# Substitutions in an antibody Fv against PurS

The target was the bacterial phosphoribosylformylglycinamidine synthase subunit PurS.

Target sequence: MPQVVVDVVLKPEISDPQGQAVLGALGRLGHTQVTGVRQGKHFVLDVEGSLSRADLEQIAETLLANPVIEDVELHLPTD

Starting Fv, numbered sequentially along each chain: VH: EVQLQQSGPVLVKPGASVKISCKASGYTSKSKLVHWVRQSNGKSLEWIGRIFSGTGNTSYKHNFKDKASLTVDKSSSTAYMELHSLTSEDSAVYYCARLWVVYWGQGTTLTVSS VL: QAVVTQESALTTSPGETVTLTCRSSTGAVEYGQTFNWVQEKPDHLFTGLIAGDTYRLPGVPARFSGSLIGDKAALTITGAQTEDEAIYFCALTSGEPAVFGGGTKLTVL

Co-folded model of the target and the binder:
Amino acid sequence: MPQVVVDVVLKPEISDPQGQAVLGALGRLGHTQVTGVRQGKHFVLDVEGSLSRADLEQIAETLLANPVIEDVELHLPTD
Amino acid sequence: EVQLQQSGPVLVKPGASVKISCKASGYTSKSKLVHWVRQSNGKSLEWIGRIFSGTGNTSYKHNFKDKASLTVDKSSSTAYMELHSLTSEDSAVYYCARLWVVYWGQGTTLTVSS
Amino acid sequence: QAVVTQESALTTSPGETVTLTCRSSTGAVEYGQTFNWVQEKPDHLFTGLIAGDTYRLPGVPARFSGSLIGDKAALTITGAQTEDEAIYFCALTSGEPAVFGGGTKLTVL
């Protein structure tokens, strides 16, 4: 079954409270060499038939990612 | 610098159609989702619809389905809204907006007067 | 269908802290939805302030902040200034449809 992957990450200038919470926990566990944590969203779409890159961009910008604060990377099956 | 430049004010008679343009430059040209909103003389904002320029796909609020037609010209980064069968009740300021309605054009005043 | 509710008017004074609120009638925000805040000044000038509930846009004064308090979105102006007298709209968005509140007229006396 064809799968499309959509990776969504915060833009570098955007604060990531969940990443900061993870960084704090890592420090408490003694992993102080870790100086930053940023988390993102990884969507795996099971596609019946095909979707164009334009269709996938539409899905991402309308539902999966806020384009003001997030960046999107699409991974199509031939990638 | 984020800029959405709309066409100028329009004065028309009832029954006319008009076409309002919205050209994006800078950061907003990367986003392909264009929203259209109007503000009537009572301060309320109404979402009219949106177009995704990559696909040409449109979605309209129910009460605007027969009033508005949205198109894009991808080569010029320009979105258009055509308004049909105008009445005085359509007199309002019309805006395009991008990036989830955070960046707004300057507005286009439409006056429909008999 | 969701209705977004805001205070119709608030009055504050220069230097005071004022908080505007915005609430969806459904209470819970659906996946991907966030509250955005925009300011309307005279001559129909709309300027985005806050996106994604809390992100202050570039160029927006630091006295503006966005937050979530329970099921409400909040716009806080810390140290209000006379030029902050405006109408403030919130919008609940995930791309479509955008649902606008009725706007809050802020008066700074």

Every structure and binding outcome described here was computed, and none was measured in an experiment.

Mutant 1. VH Thr55Leu and VH Leu99Tyr were evaluated together, and the mutant was predicted to bind about as tightly as the starting Fv. In CDR-H2, Thr55 had rested against target Ala54 and Gln58 and hydrogen-bonded to the latter. Leucine, with no hydroxyl, kept only the Ala54 contact, and VH Phe52 and Asn57 also lost some packing. In CDR-H3, the larger Tyr99 reached target Val68 as well as Pro67. A gain and a loss may have cancelled, and the starting Fv remained the parent sequence.

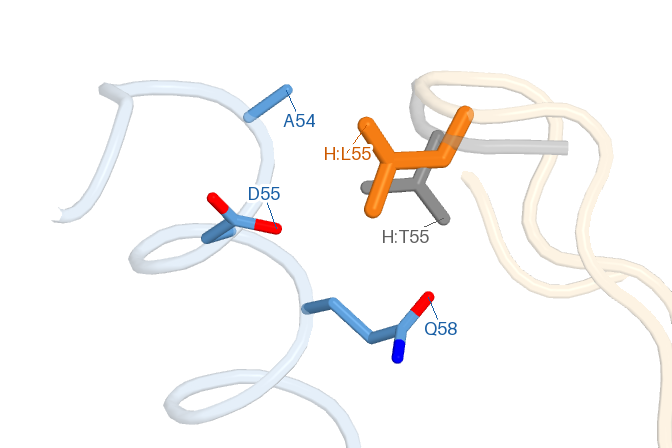
VH Thr55Leu beside target Ala54, Asp55 and Gln58, with the old side chain in gray, the new one in orange and target residues in blue. These views use one predicted model apiece and draw its polar contacts as dashes; the text follows the consensus of the predictions, so the two can differ.

Mutant 2. Introduced into the parent sequence, VH Leu33Ile produced a loss in predicted binding. This CDR-H1 leucine had sat against Glu61 and Thr62 on the target's helix. Isoleucine is the same size but branches closer to the backbone, which may have spoiled the fit. The mutant could not be placed reliably on the target, so that explanation stayed tentative. Leucine was retained.

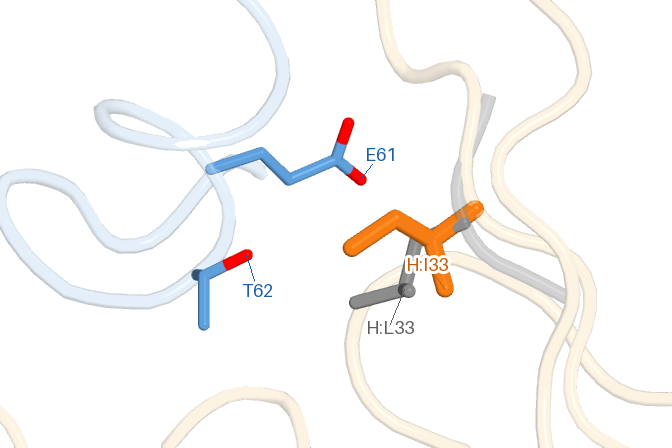
VH Leu33Ile with target Glu61 and Thr62.

Mutant 3. After VH Ser31Asp, VL Ser94Arg and VL Gly95Asn, modelled binding moved downward. VH Ser31 had hydrogen-bonded to target Glu61, while VL Ser94 and Gly95 had grazed the helix around target Thr62. Aspartate could have repelled the glutamate, or the bulkier CDR-L3 residues could have crowded the helix. Without a dependable structure for the mutant, the cause stayed open, and none of the three was kept.

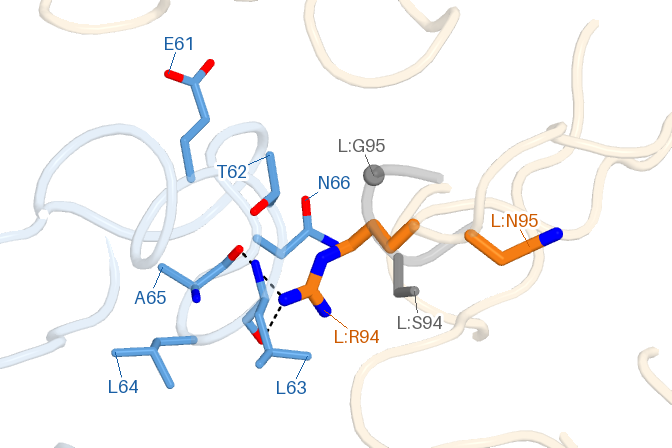
VL Ser94Arg and Gly95Asn alongside the target stretch from Glu61 to Asn66.

Mutant 4. VL Glu96Leu came out as affinity-enhancing in the prediction. The CDR-L3 glutamate had made no lasting contact with the target, whereas leucine settled against target Leu63. A nonpolar side chain probably suited this hydrophobic neighbour better than a carboxylate, which is costly to remove from water. The gain came although VH Leu33 lost its packing with target Thr62, as did VL Tyr31 with target Leu63. This mutant became the parent sequence.

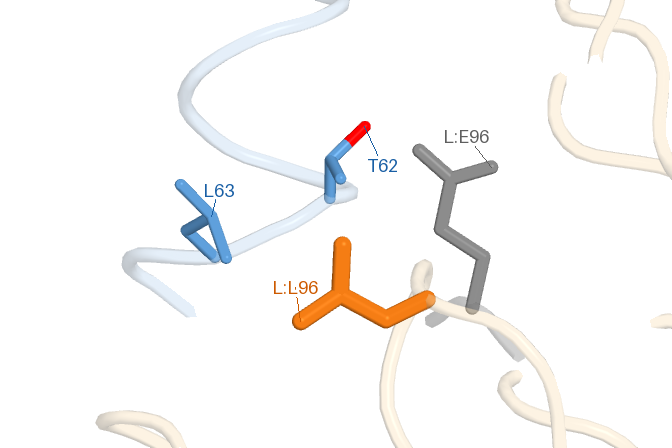
VL Glu96Leu with target Thr62 and Leu63.

Mutant 5. VL Tyr55Trp, in CDR-L2, was predicted to disfavor binding. Both rings lay against the same hydrophobic patch of target Ile14, Val68 and Ile69, so the larger one found no new partner. Elsewhere, VL Leu96 gained contact with target Thr62, and VH Leu33 lost a backbone hydrogen bond to target Glu61. The indole may have nudged the Fv into a poorer position. Tyrosine stayed.

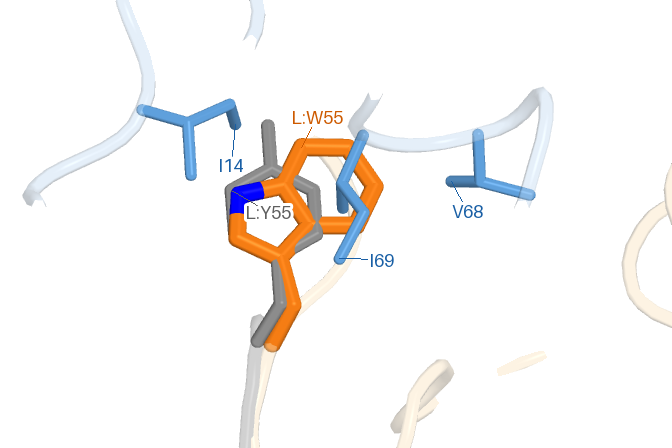
VL Tyr55Trp with target Ile14, Val68 and Ile69.

Mutant 6. The Fv with VH Tyr27Arg was a weaker predicted binder than the parent sequence. Tyr27 had hydrogen-bonded to target Lys11 in the starting complex, though it had no steady partner in this parent. Arginine only brushed target Glu13, without forming a salt bridge, and the backbone hydrogen bond from VH Leu33 to target Glu61 disappeared. A positive charge near target Lys11 may have been unwelcome, and the substitution was dropped.

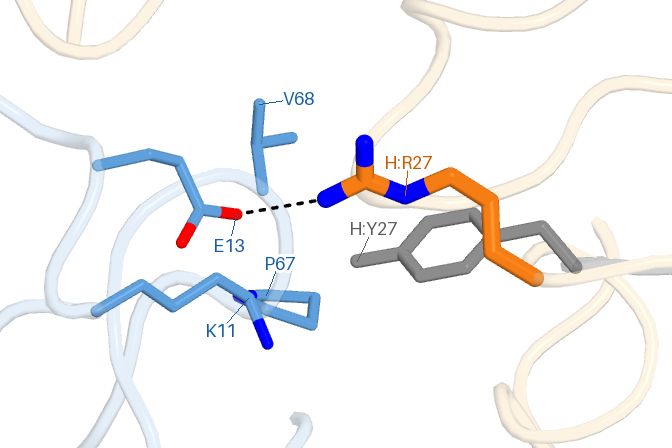
VH Tyr27Arg with target Lys11, Glu13, Pro67 and Val68.

Mutant 7. VH Leu99Phe and VL Gly52Ser were evaluated as a pair, and the mutant was predicted to bind more tightly than the parent sequence. Phenylalanine kept leucine's contact with target Pro67 and extended to Val68, as tyrosine had in mutant 1. VL Gly52 had only skimmed target Asn66, while serine fitted against Ile69. Fuller coverage of this largely nonpolar loop probably explained the gain, though neither substitution was tested alone. Both entered the parent sequence.

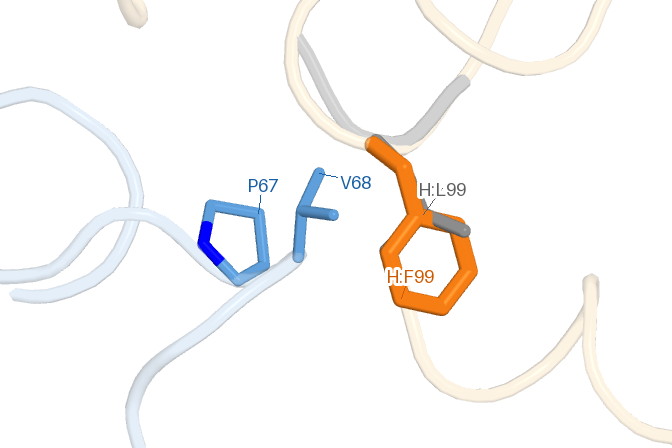
VH Leu99Phe with target Pro67 and Val68.

Mutant 8. Placed in the parent sequence, VH Gly54Arg produced a large loss in predicted binding. The CDR-H2 glycine had made only glancing contact with target Ala54, and the mutant gave no trustworthy arrangement of the complex, leaving no new contacts to interpret. Glycine allows backbone angles that strain other residues, so the loop may have struggled to accommodate arginine in this sequence. The parent was unchanged.

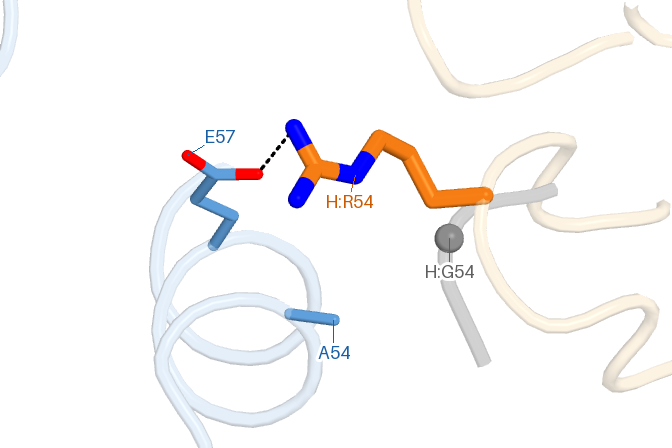
VH Gly54Arg with target Ala54 and Glu57.

Mutant 9. With VH Gly54Arg, VH Gly56Asp and VL Pro97Gly together, modelled binding moved sharply upward. Arg54 now lay against target Ala54 and formed a salt bridge with Glu57, which VH Lys32 gave up. VH Leu33 and VL Leu96 both gained packing with target Thr62, although Leu33 lost its backbone hydrogen bond to target Glu61. Neither VH Asp56 nor VL Gly97 held a steady contact with the target. Since arginine alone had fared so badly, one or both presumably helped indirectly, perhaps by reshaping a loop. All three were carried forward.

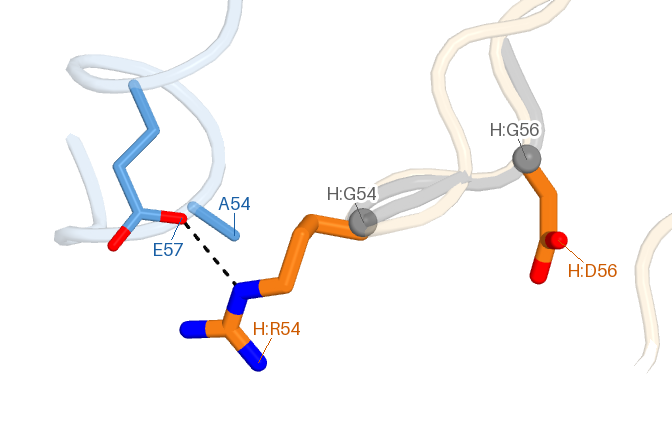
VH Gly54Arg and Gly56Asp with target Ala54 and Glu57.

Mutant 10. The prediction for VH Trp100Leu with VL Tyr55His was a steep reduction in affinity. Trp100 had hydrogen-bonded to the backbone of target Glu61 and covered Ala65, Asn66 and Pro67. Leucine, smaller and without a side-chain donor, lost both the bond and Ala65. Histidine kept target Ile14 and Ile69 but released Val68. VH Val102 also parted from target Val68, and VH Leu33 from target Thr62. Shrinking both aromatics probably left the loop poorly covered, and the pair was discarded.

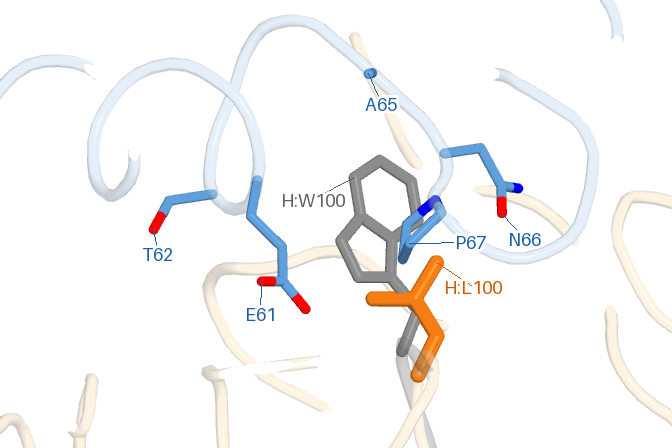
VH Trp100Leu with target Glu61, Thr62, Ala65, Asn66 and Pro67.

Mutant 11. VH Tyr27His, VH Arg54His and VL Tyr55Leu together strongly disfavored computed binding. His27 lacked the hydrogen bond that tyrosine made to target Lys11 in this parent. His54, shorter than arginine and mostly uncharged, lost the salt bridge to target Glu57. Leu55 kept target Ile69 but exchanged Ile14 and Val68 for Pro17, while VL Ala51 and Ser52 lost their hold on the target loop. No single substitution could be blamed, and none was adopted.

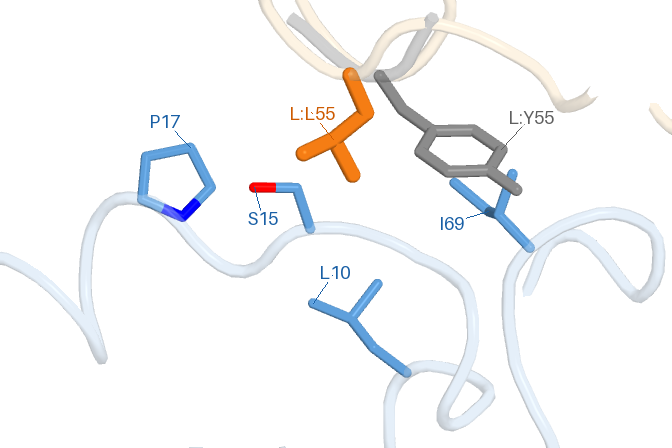
VL Tyr55Leu with target Leu10, Ser15, Pro17 and Ile69, with the old binder laid onto the new pose.

Mutant 12. The Fv carrying VH Phe99Pro, VL Tyr31Asp and VL Leu57Phe was a far weaker predicted binder than the parent sequence. Tyr31 had hydrogen-bonded to target Lys41 and leaned on Leu63, and the short aspartate did neither. Pro99 still met target Pro67 and Val68, but may have constrained CDR-H3. Phe57 made firmer contact with target Val68 while VL Ala51 lost it, and VH Leu33 lost target Thr62. Removing the tyrosine was one plausible cause among several. The parent sequence stood.

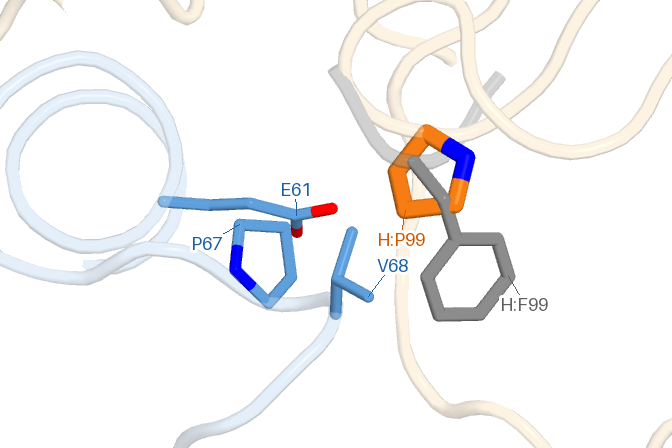
VH Phe99Pro with target Glu61, Pro67 and Val68.

Mutant 13. VH Ser31His, Thr55Asn and Val102Tyr were evaluated together, and the mutant was predicted to bind much more loosely. His31 lost serine's hydrogen bond to target Glu61. Asn55 hydrogen-bonded to target Asp55 and Gln58 but gave up threonine's packing. Tyr102 kept target Val68 and added a bond to Asn66, and VH Leu33 regained its backbone bond to target Glu61. However, VH Trp100, VL Ala51 and VL Ser52 lost target Ala65, Val68 and Ile69, respectively. The new polar contacts apparently did not repay these losses, and the mutant was set aside.

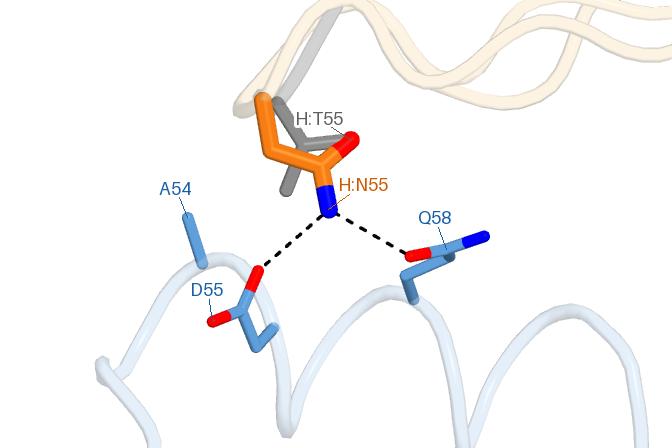
VH Thr55Asn with target Ala54, Asp55 and Gln58.

Mutant 14. Introduced alone, VL Gly95Ser caused a large drop in predicted binding. In this parent, the glycine's backbone had hydrogen-bonded directly to the backbone of target Thr62. Serine still touched Thr62 but lost that bond, suggesting that even a small side chain disturbed the close approach. VL Tyr31 also lost its bond to target Lys41, and VH Thr55 and Trp100 lost packing with target Gln58 and Ala65, respectively. Glycine was kept.

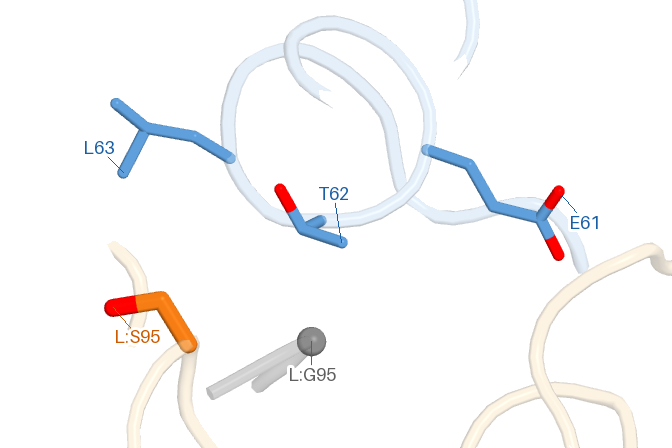
VL Gly95Ser with target Glu61, Thr62 and Leu63.

Mutant 15. After VH Phe52Met and VH Phe99Met, modelled binding fell far below that of the parent sequence. Phe52 had spanned target Glu57, Gln58 and Glu61, and methionine no longer reached Glu61. Met99 retained target Pro67 and Val68. So modest a change in contacts did not fully explain the loss, though flat, rigid rings may have fitted better than flexible chains. Both phenylalanines stayed.

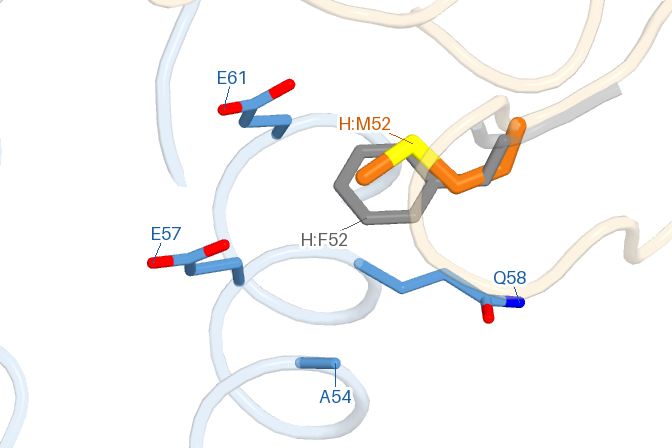
VH Phe52Met with target Ala54, Glu57, Gln58 and Glu61.

Mutant 16. VH Asn57Asp with VL Tyr55Leu was computed to be affinity-reducing. Aspartate preserved asparagine's hydrogen bond and packing with target Gln58, but brought a negative charge toward an already acidic helix. Leucine held target Ile14 and Ile69 while missing Val68, as histidine had in mutant 10. Repulsion, thinner coverage of the patch or both could have been responsible, and neither substitution was kept.

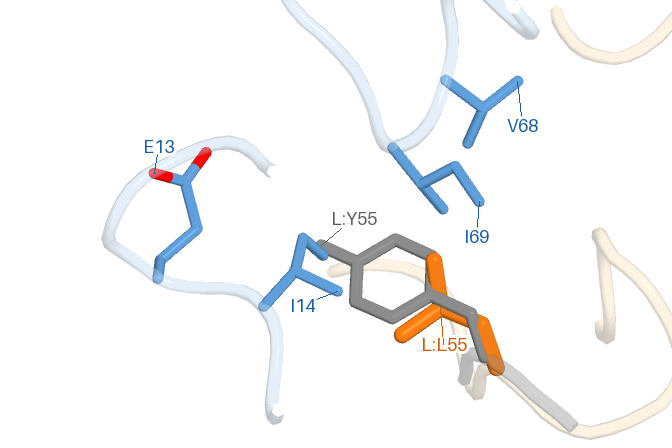
VL Tyr55Leu with target Glu13, Ile14, Val68 and Ile69.

Mutant 17. VH Thr55Ser and VH Trp100Tyr were predicted to work against binding. Serine, lacking threonine's methyl group, kept only a faint contact with target Gln58. Tyr100 hydrogen-bonded to the backbone of target Glu61, Thr62 and Ala65, and traded packing with Ala65 for Glu61. VH Leu33 recovered its backbone bond to target Glu61, while VH Arg54 slipped off target Ala54. Once more, added hydrogen bonds seemed not to make up for a poorer fit, and the parent sequence was retained.

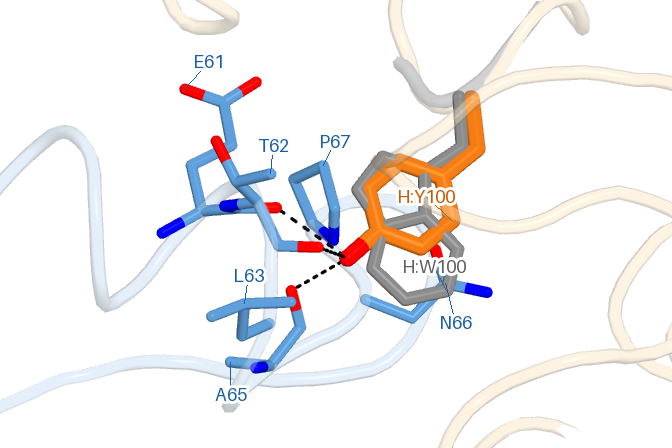
VH Trp100Tyr with target Glu61, Thr62, Leu63, Ala65, Asn66 and Pro67.

The best design overall was mutant 9, which was predicted to bind far better than the starting Fv. It carried VH Gly54Arg, Gly56Asp and Leu99Phe, along with VL Gly52Ser, Glu96Leu and Pro97Gly.

Final sequence: VH: EVQLQQSGPVLVKPGASVKISCKASGYTSKSKLVHWVRQSNGKSLEWIGRIFSRTDNTSYKHNFKDKASLTVDKSSSTAYMELHSLTSEDSAVYYCARFWVVYWGQGTTLTVSS VL: QAVVTQESALTTSPGETVTLTCRSSTGAVEYGQTFNWVQEKPDHLFTGLIASDTYRLPGVPARFSGSLIGDKAALTITGAQTEDEAIYFCALTSGLGAVFGGGTKLTVL

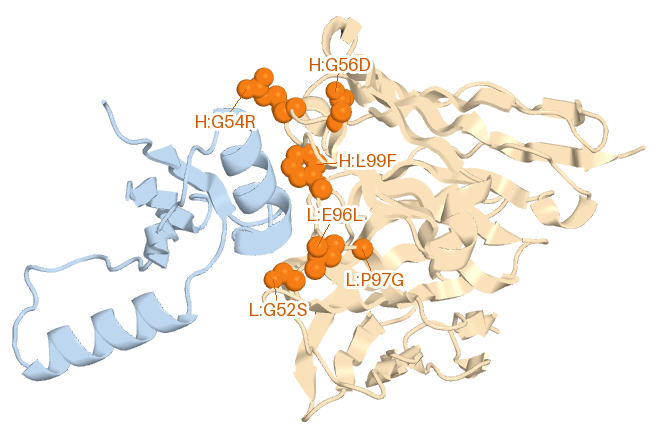
The whole final complex, with the target in pale blue, the binder in pale orange and side chains that differ from the start as orange spheres.

The predictions favored a binder that covered both the PurS helix from Ala54 to Leu64 and the loop that follows it. Along the acidic part of the helix, the preferred set was leucine at VH 33, phenylalanine at VH 52 and neutral hydrogen-bonding groups at VH Ser31, Thr55 and Asn57. Arginine at VH 54 paired with target Glu57, but was favored only when accompanied by VH Asp56 and VL Gly97. Near target Thr62 and Leu63, the models preferred a hydrophobic leucine at VL 96 and glycine at VL 95, with VL Tyr31 reaching to target Lys41.

Over the target's Ala65 to Ile69 loop, the predictions favored aromatic coverage from VH Phe99, VH Trp100 and VL Tyr55, supported by the smaller VH Val102, VL Ala51 and VL Ser52. Many of these preferences came from combined substitutions and were less certain individually. The clearest things to avoid were a side chain at VL 95, isoleucine at VH 33, arginine at VH 27, tryptophan at VL 55 and arginine at VH 54 on its own. More broadly, the predictions went against designs that shrank the interface aromatics or gave up close packing in return for extra hydrogen bonds.